# Fitting a minibinder to a DUF3085 protein

This site on a DUF3085 domain-containing protein from Pectobacterium poses a mixed chemical problem. Its strands display aromatic and other oily side chains among acidic ones, with polar loops nearby. A binder has to cover the oily surface without stranding charges away from water.

The target sequence: MIRLNKMELSDLSLSDYSVSSMTLSADHKTITLHADGATLFSINEMGDIFDSCDLIIESPNEIKISLYDHEEKKWMDNTVGDVLKDVCELLIDDDIFLRGFGLNTGMWMEIKILKPTDVTAILN

The starting design, a helical minibinder of 90 residues: MSERRRRYRRRRQRAVARMSQEELEILESLEEEMAEYLIKEGIPEEDIDGLVEEALDIALGNGASPENLQKRFGYLIFLLHQLVEELAAQ

The predicted pose of the binder on its target:
Amino acid sequence: MIRLNKMELSDLSLSDYSVSSMTLSADHKTITLHADGATLFSINEMGDIFDSCDLIIESPNEIKISLYDHEEKKWMDNTVGDVLKDVCELLIDDDIFLRGFGLNTGMWMEIKILKPTDVTAILN
Amino acid sequence: MSERRRRYRRRRQRAVARMSQEELEILESLEEEMAEYLIKEGIPEEDIDGLVEEALDIALGNGASPENLQKRFGYLIFLLHQLVEELAAQ
């Protein structure tokens, strides 16, 4: 088990793996994403492979979920309620961006998580 | 070049440096398929290499392996479409 703080997450990749769940806690303050693996490019730059990842995001100001309609070339709200199948792109800054394909629609999907108070990852 | 693009470029360079011969062959095959796709879409010949390179910078910079990209070629096609739209918007 390895626990990563926010500054260590810039070397984390979920791109080769699938999302098994993404949940919001009962108090609506904690988002937990589970993936069936992770690659970490920290010290060695060669990449260390892990069997699972829990990405834990605390107390965001706002969560916005969008789908990209490639026929109309526009972003739209996630009114159909799709969920991430994978996280092809992971950007951790003041805001967090999770981008990948929707499990049900197959559309490109972005989950924007604004100004969380903390972000950690637990790798096994 | 932005800090994010520079980070992706560095990660791609590191990834390519550690690839096995088999992984390099897969990567070359992906490059050929991506270029063929752009030719069929009517993209000007002078833009093809740059678009392919940039799409791979993004994908490899985000940590995807060549083998996984081969199984998810649709992701590379999506990136190419995004980059073509950006180019057309200039």

All structures and changes in binding here are computed, not measured. Each candidate edits the working design, meaning the best so far. Residues belong to the binder unless marked as the target's.

## R11T

R11, in helix 1, forms a salt bridge with target D11 and a hydrogen bond to the backbone of target S10. My read of the prediction for R11T: probably a gain in affinity.

Threonine makes no lasting contact, but R4 gains a salt bridge to target E89, so the benefit may be indirect. R11T enters the working design.

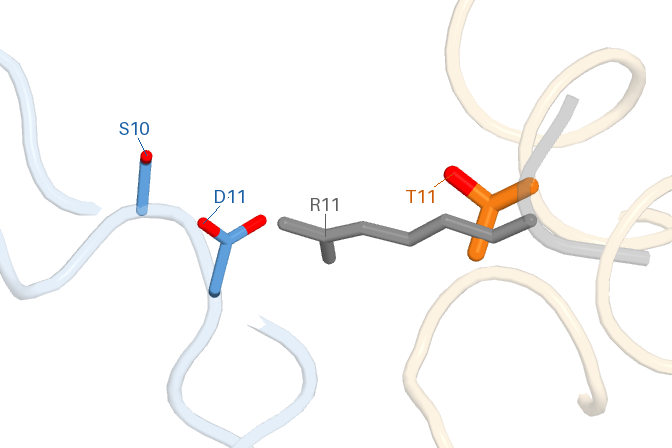
R11T beside target S10 and D11, with the old side chain gray, the new one orange and target residues blue. The close-ups each come from a single predicted structure, whose polar contacts are dashed; the discussion ignores those that don't recur across predictions.

## G63S and N68R

Loop residue G63 grazes the target, while N68 in helix 4 rests against target D16 and bonds to its backbone. In the G63S/N68R candidate, predicted recognition is far poorer than in the working design.

Both new residues reach target D16, but the binder shifts and S65 loses its hydrogen bonds to that residue. The larger side chains may disrupt a close polar fit.

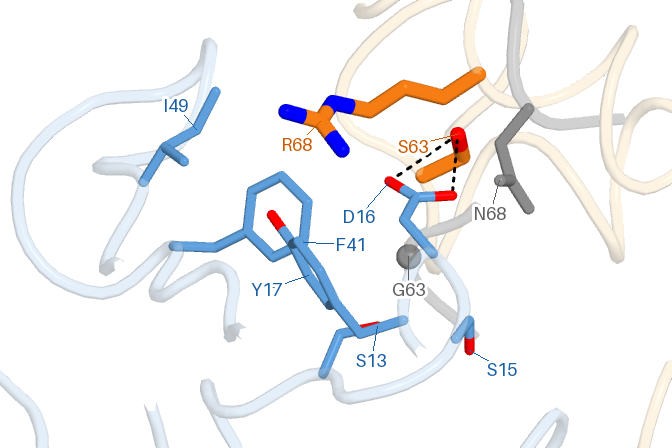
G63S and N68R with target S13, S15, D16, Y17, F41 and I49.

## Y75W

Y75, in helix 5, lies against target C88, E89, F101 and W108 and hydrogen-bonds to that glutamate. If Y75W were made, binding would be expected to improve.

Tryptophan keeps those contacts as the binder shifts, and E41 gains a salt bridge to target K73. The larger ring probably covers the oily patch better while still donating a hydrogen bond. Y75W is carried forward.

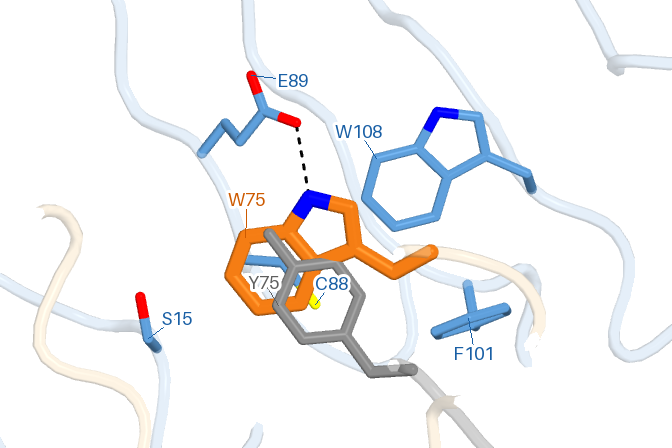
Y75W with target S15, C88, E89, F101 and W108.

## R72K

R72, in the loop before helix 5, pairs with target D86 and leans on target F101. According to the prediction, R72K makes the binder worse at holding the target.

Lysine keeps the salt bridge and reaches target S15 and C88, but leaves target F101, while G74 and I77 lose target H70. Preserving charge apparently does not preserve the fit here, and R72 stays.

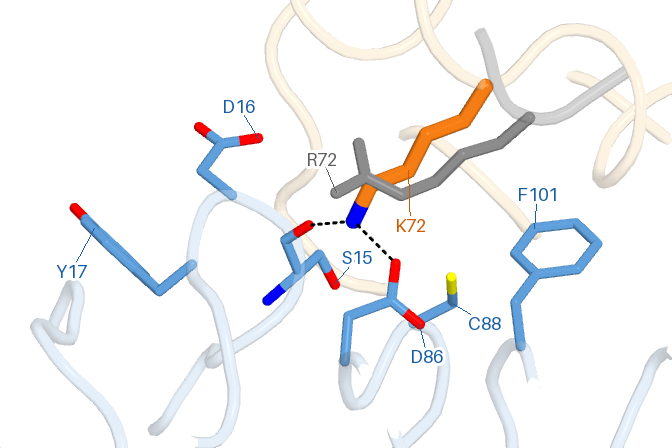
R72K with target S15, D16, Y17, D86, C88 and F101.

## E67K

E67, in helix 4, has no consistent contact with the target. With E67K, predicted binding weakens sharply.

Lysine finds no partner either, and polar contacts change elsewhere, including loss of the E41 salt bridge. The contacts do not explain so large an effect.

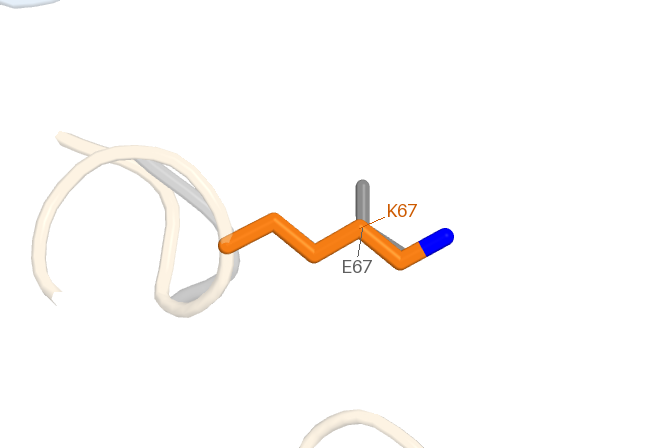
E67K, with the old binder laid onto the new pose and no target residue close enough to draw.

## G74V and W75L

In helix 5, the G74 backbone bonds to target H70, and W75 covers the patch around target F101. Together, G74V and W75L greatly weaken modelled binding.

No reliable placement of the binder emerges. Valine may crowd the interface, while leucine lacks tryptophan's broad ring and hydrogen bond donor. Either could be responsible.

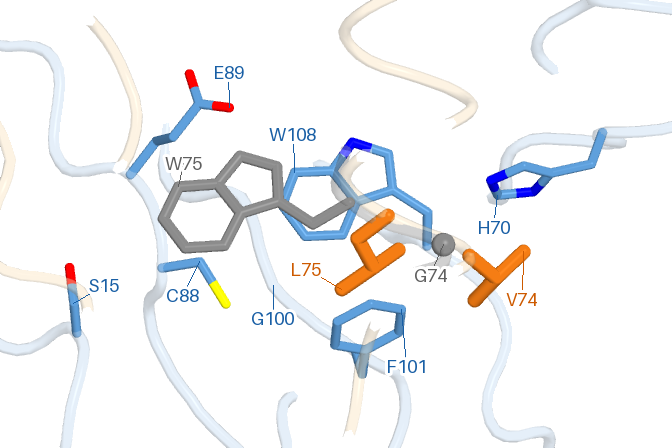
G74V and W75L laid onto the earlier pose, with target residues including H70, C88, E89, F101 and W108.

## F78R and H81Y

Further along helix 5, F78 nestles against the target's Y68, W75 and W108. H81 bonds to target Y68 and touches target H70 and K73. My read of the prediction for F78R with H81Y: probably a large loss in affinity.

The complex is too uncertain to assign contacts. Putting a charge among aromatic rings is plausibly costly, though the bulkier tyrosine could also contribute.

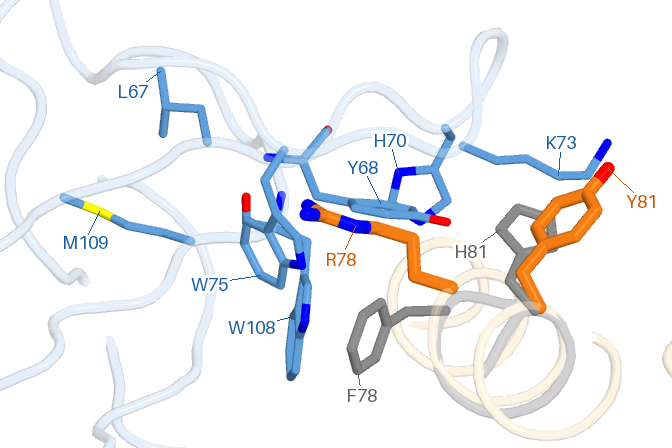
F78R and H81Y laid onto the earlier pose, with target residues including Y68, H70, K73, W75 and W108.

## R72Y

R72 links the binder's loop to target D86 and F101. In the R72Y candidate, computed recognition is much poorer than in the working design.

There is no convincing bound arrangement. Tyrosine cannot form the salt bridge that both arginine and lysine make, which likely matters.

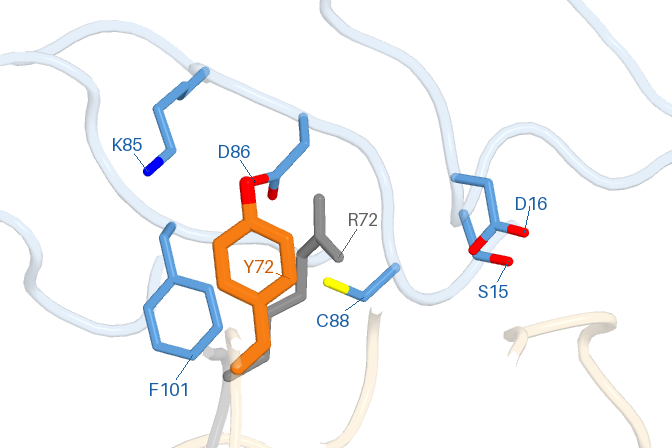
R72Y with target S15, D16, K85, D86, C88 and F101.

## G74A

G74 has no side chain and meets target H70 through its backbone. If G74A were made, binding would be expected to suffer badly.

Alanine only brushes target F101, the bond to target H70 disappears and the binder moves. Even a methyl group may be too much here, or the backbone may need glycine's flexibility.

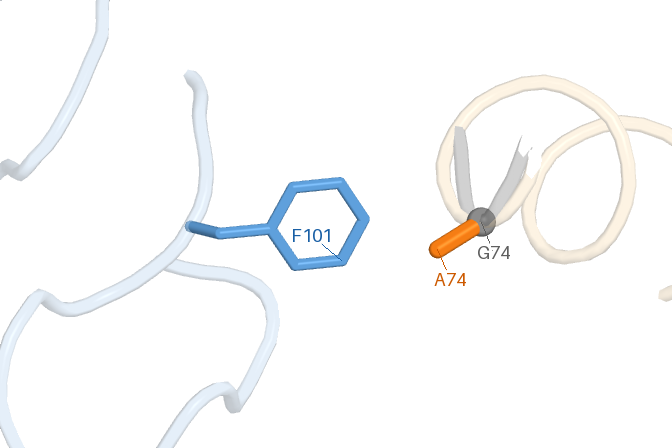
G74A near target F101, with the old binder laid onto the new pose.

## R4M and S65K

R4, in helix 1, touches target L91 and pairs with target D93. Loop residue S65 bonds through its backbone to target D16. The prediction is that R4M and S65K loosen the binder's hold.

Methionine keeps the packing but drops the salt bridge. Lysine keeps the backbone bond and adds a bond to the backbone of target M46, while E41 and G74 lose their partners. The losses may outweigh the gains, but neither edit can be singled out.

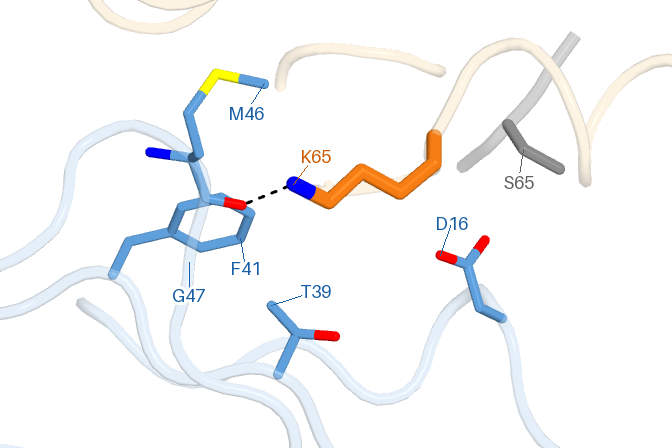
S65K with target D16, T39, F41, M46 and G47.

## L79F

L79, in helix 5, only skims target E89. With L79F, predicted binding falls steeply.

The binder has no dependable position on the target. Leucine's faint contact does not explain this, though a rigid ring might disturb the packing of helix 5.

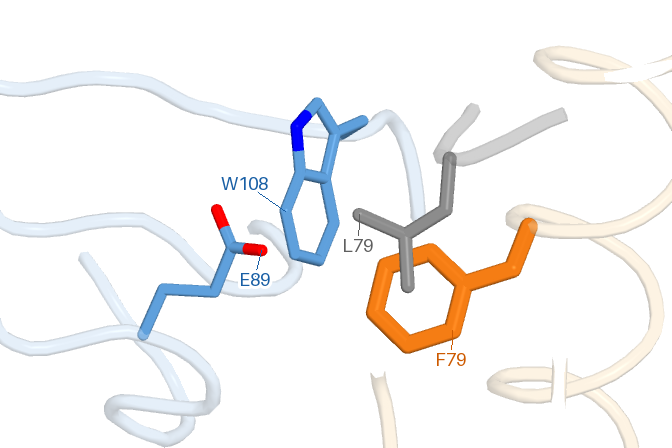
L79F with target E89 and W108.

## R4P and E41M

R4 contacts target L91 and D93, and E41 in helix 2 pairs with target K73. R4P and E41M together severely weaken computed binding.

The binder shifts, leaving proline just within reach of target R99 and methionine without a steady partner. Lost salt bridges and proline's strain on a helix are both plausible causes.

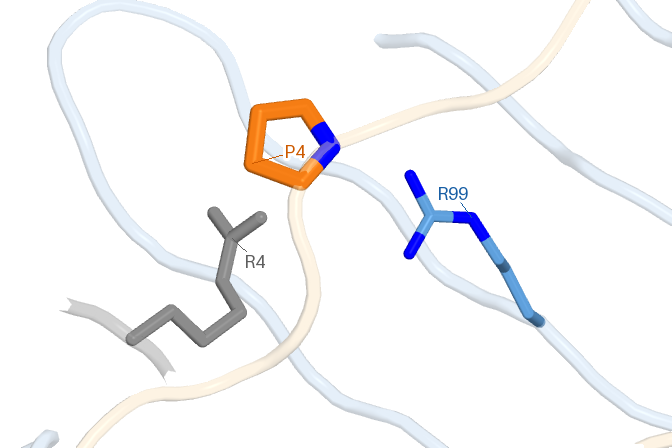
R4P near target R99, with the old binder laid onto the new pose.

## R72P and H81F

R72 offers its charge to target D86, and H81 hydrogen-bonds to target Y68. I read the prediction for R72P with H81F as a probable large drop in affinity.

No trustworthy complex results. Neither new side chain can make the polar interaction it replaces, and proline may also distort the loop.

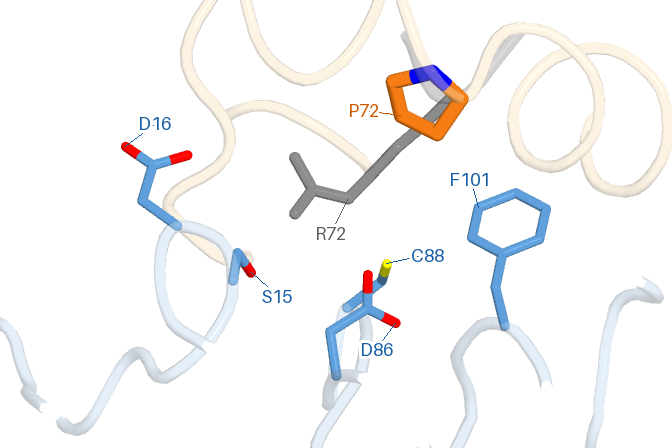
R72P laid onto the earlier pose, with target S15, D16, D86, C88 and F101.

## T11R and R72K

T11 has no steady partner, while R72 contacts target D86 and F101. In the T11R/R72K candidate, predicted recognition improves on the working design.

R11 regains target S10 and D11, and now also pairs with target E45 and lies against target F41. K72 contacts target S15, D86, C88 and F101.

Since R72K alone fared worse, restoring R11 makes the difference in this background. Yet removing R11 helped the starting design, so its value seems to depend on context, perhaps the shift accompanying Y75W. Both edits are carried forward.

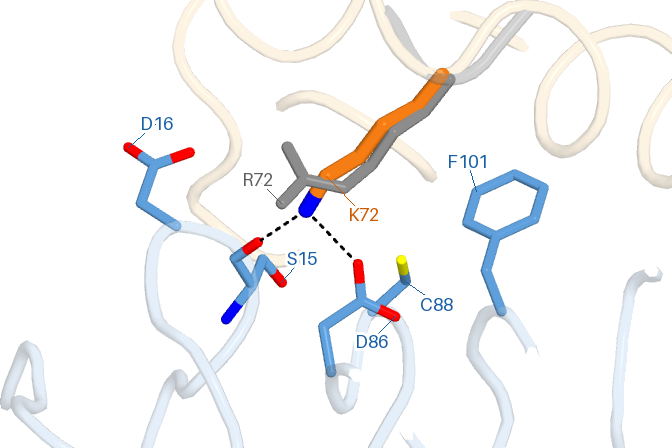
R72K with target S15, D16, D86, C88 and F101.

## R14A

R14, in helix 1, bonds to the backbone of target N44 and rests on target E45. If R14A were made, binding would be expected to stay about the same.

Alanine hardly reaches target E45, and H81 gains packing against target Y68. The arginine's contacts seem dispensable, but with no clear gain the working design keeps R14.

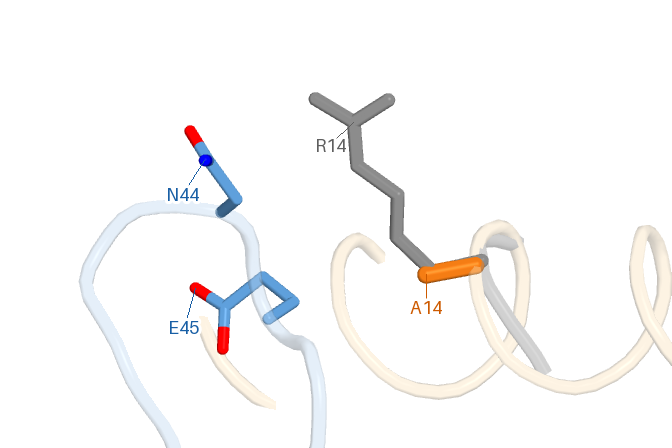
R14A with target N44 and E45.

## W75R and I77P

W75 covers target C88, E89, F101 and W108, and its helix 5 neighbor I77 touches target H70. According to the prediction, W75R with I77P makes the binder far worse at holding the target.

The bound geometry is unresolved. Arginine brings charge to a largely oily patch and proline interrupts a helix's backbone hydrogen bonding, so either might suffice.

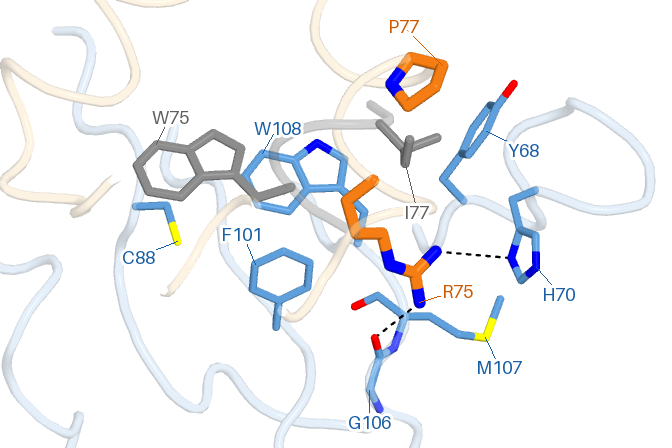
W75R and I77P with target residues including Y68, H70, C88, F101 and W108.

## N62H and A64H

N62, in helix 3, bonds through its backbone to target S13 and S15 and touches target E89. Loop residue A64 sits lightly against target S15 and D16. With N62H and A64H, modelled binding weakens greatly.

H62 retains its predecessor's contacts and H64 adds bonds to target S15 and C88, but E41, G74 and I77 lose their partners. Added bulk on this side may lever the binder away from target H70 and K73.

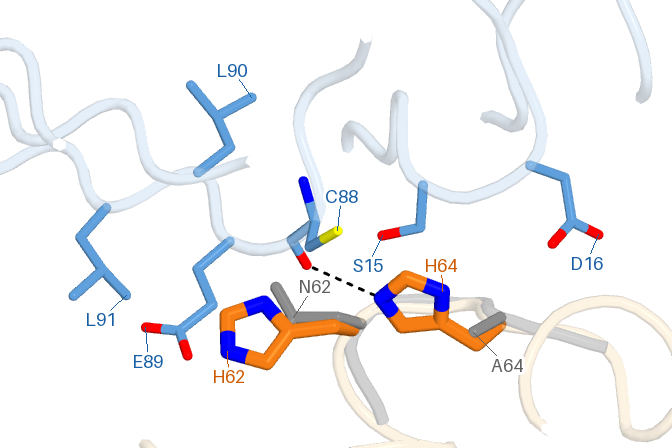
N62H and A64H with target S15, D16, C88, E89, L90 and L91.

## R10K

R10, in helix 1, forms a salt bridge with target E45. R10K leaves predicted binding essentially as it is.

Lysine touches the same glutamate without the salt bridge, suggesting that this pairing adds little. The working design keeps R10.

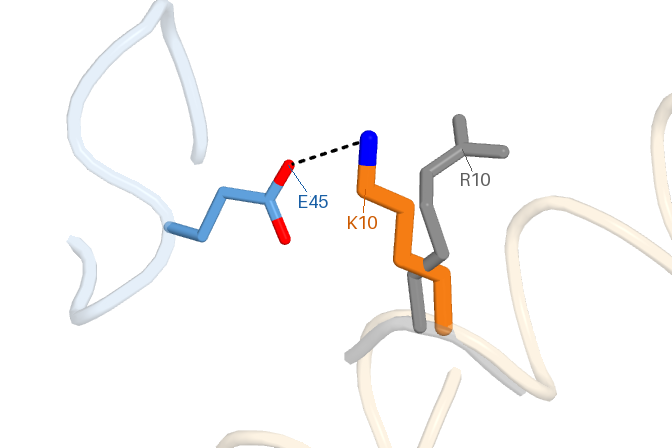
R10K with target E45.

## What this target wants from a binder

The best design comes from the T11R/R72K candidate. With R11 restored, it differs from the start only by R72K and Y75W, and its predicted binding is far better, with a confidently modelled interface.

Its sequence: MSERRRRYRRRRQRAVARMSQEELEILESLEEEMAEYLIKEGIPEEDIDGLVEEALDIALGNGASPENLQKKFGWLIFLLHQLVEELAAQ

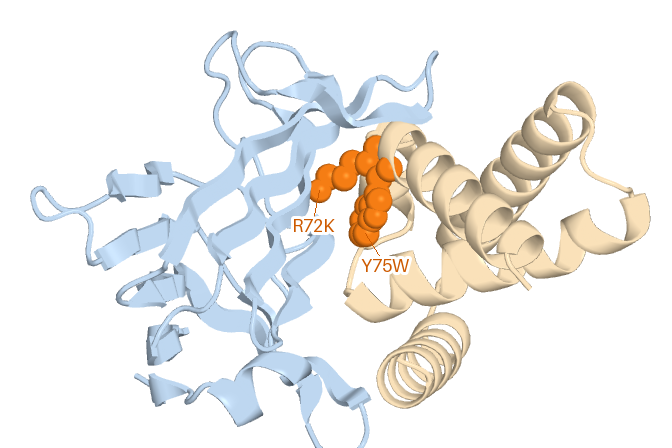
The whole final complex, with the target pale blue, the binder pale orange and side chains that differ from the start as orange spheres.

The predictions favor an aromatic center on helix 5. Tryptophan is preferred to tyrosine at position 75, against target C88, E89, F101 and W108. Nearby, they favor glycine at 74 and leucine over phenylalanine at 79. I77, F78 and H81 extend this surface toward target Y68 and H70, although they were only changed in paired edits.

Around that center, the predictions favor well-placed charges. Position 72 calls for a positive side chain facing target D86. Lysine serves there when R11 reaches target D11 and E45, but is not shown to beat arginine. R4 and E41 supply further salt bridges, and N62, S65 and N68 hold the target loop around S15 and D16. Positions 10 and 14 appear more forgiving.

The changes to avoid, by these predictions, are added bulk at 74 or 79, loss of the charge at 72 and charge reversal at 67. Pairs that introduce proline or enlarge residues from 62 to 68 also fare poorly, a reminder that a new local contact can come at the expense of the fit elsewhere.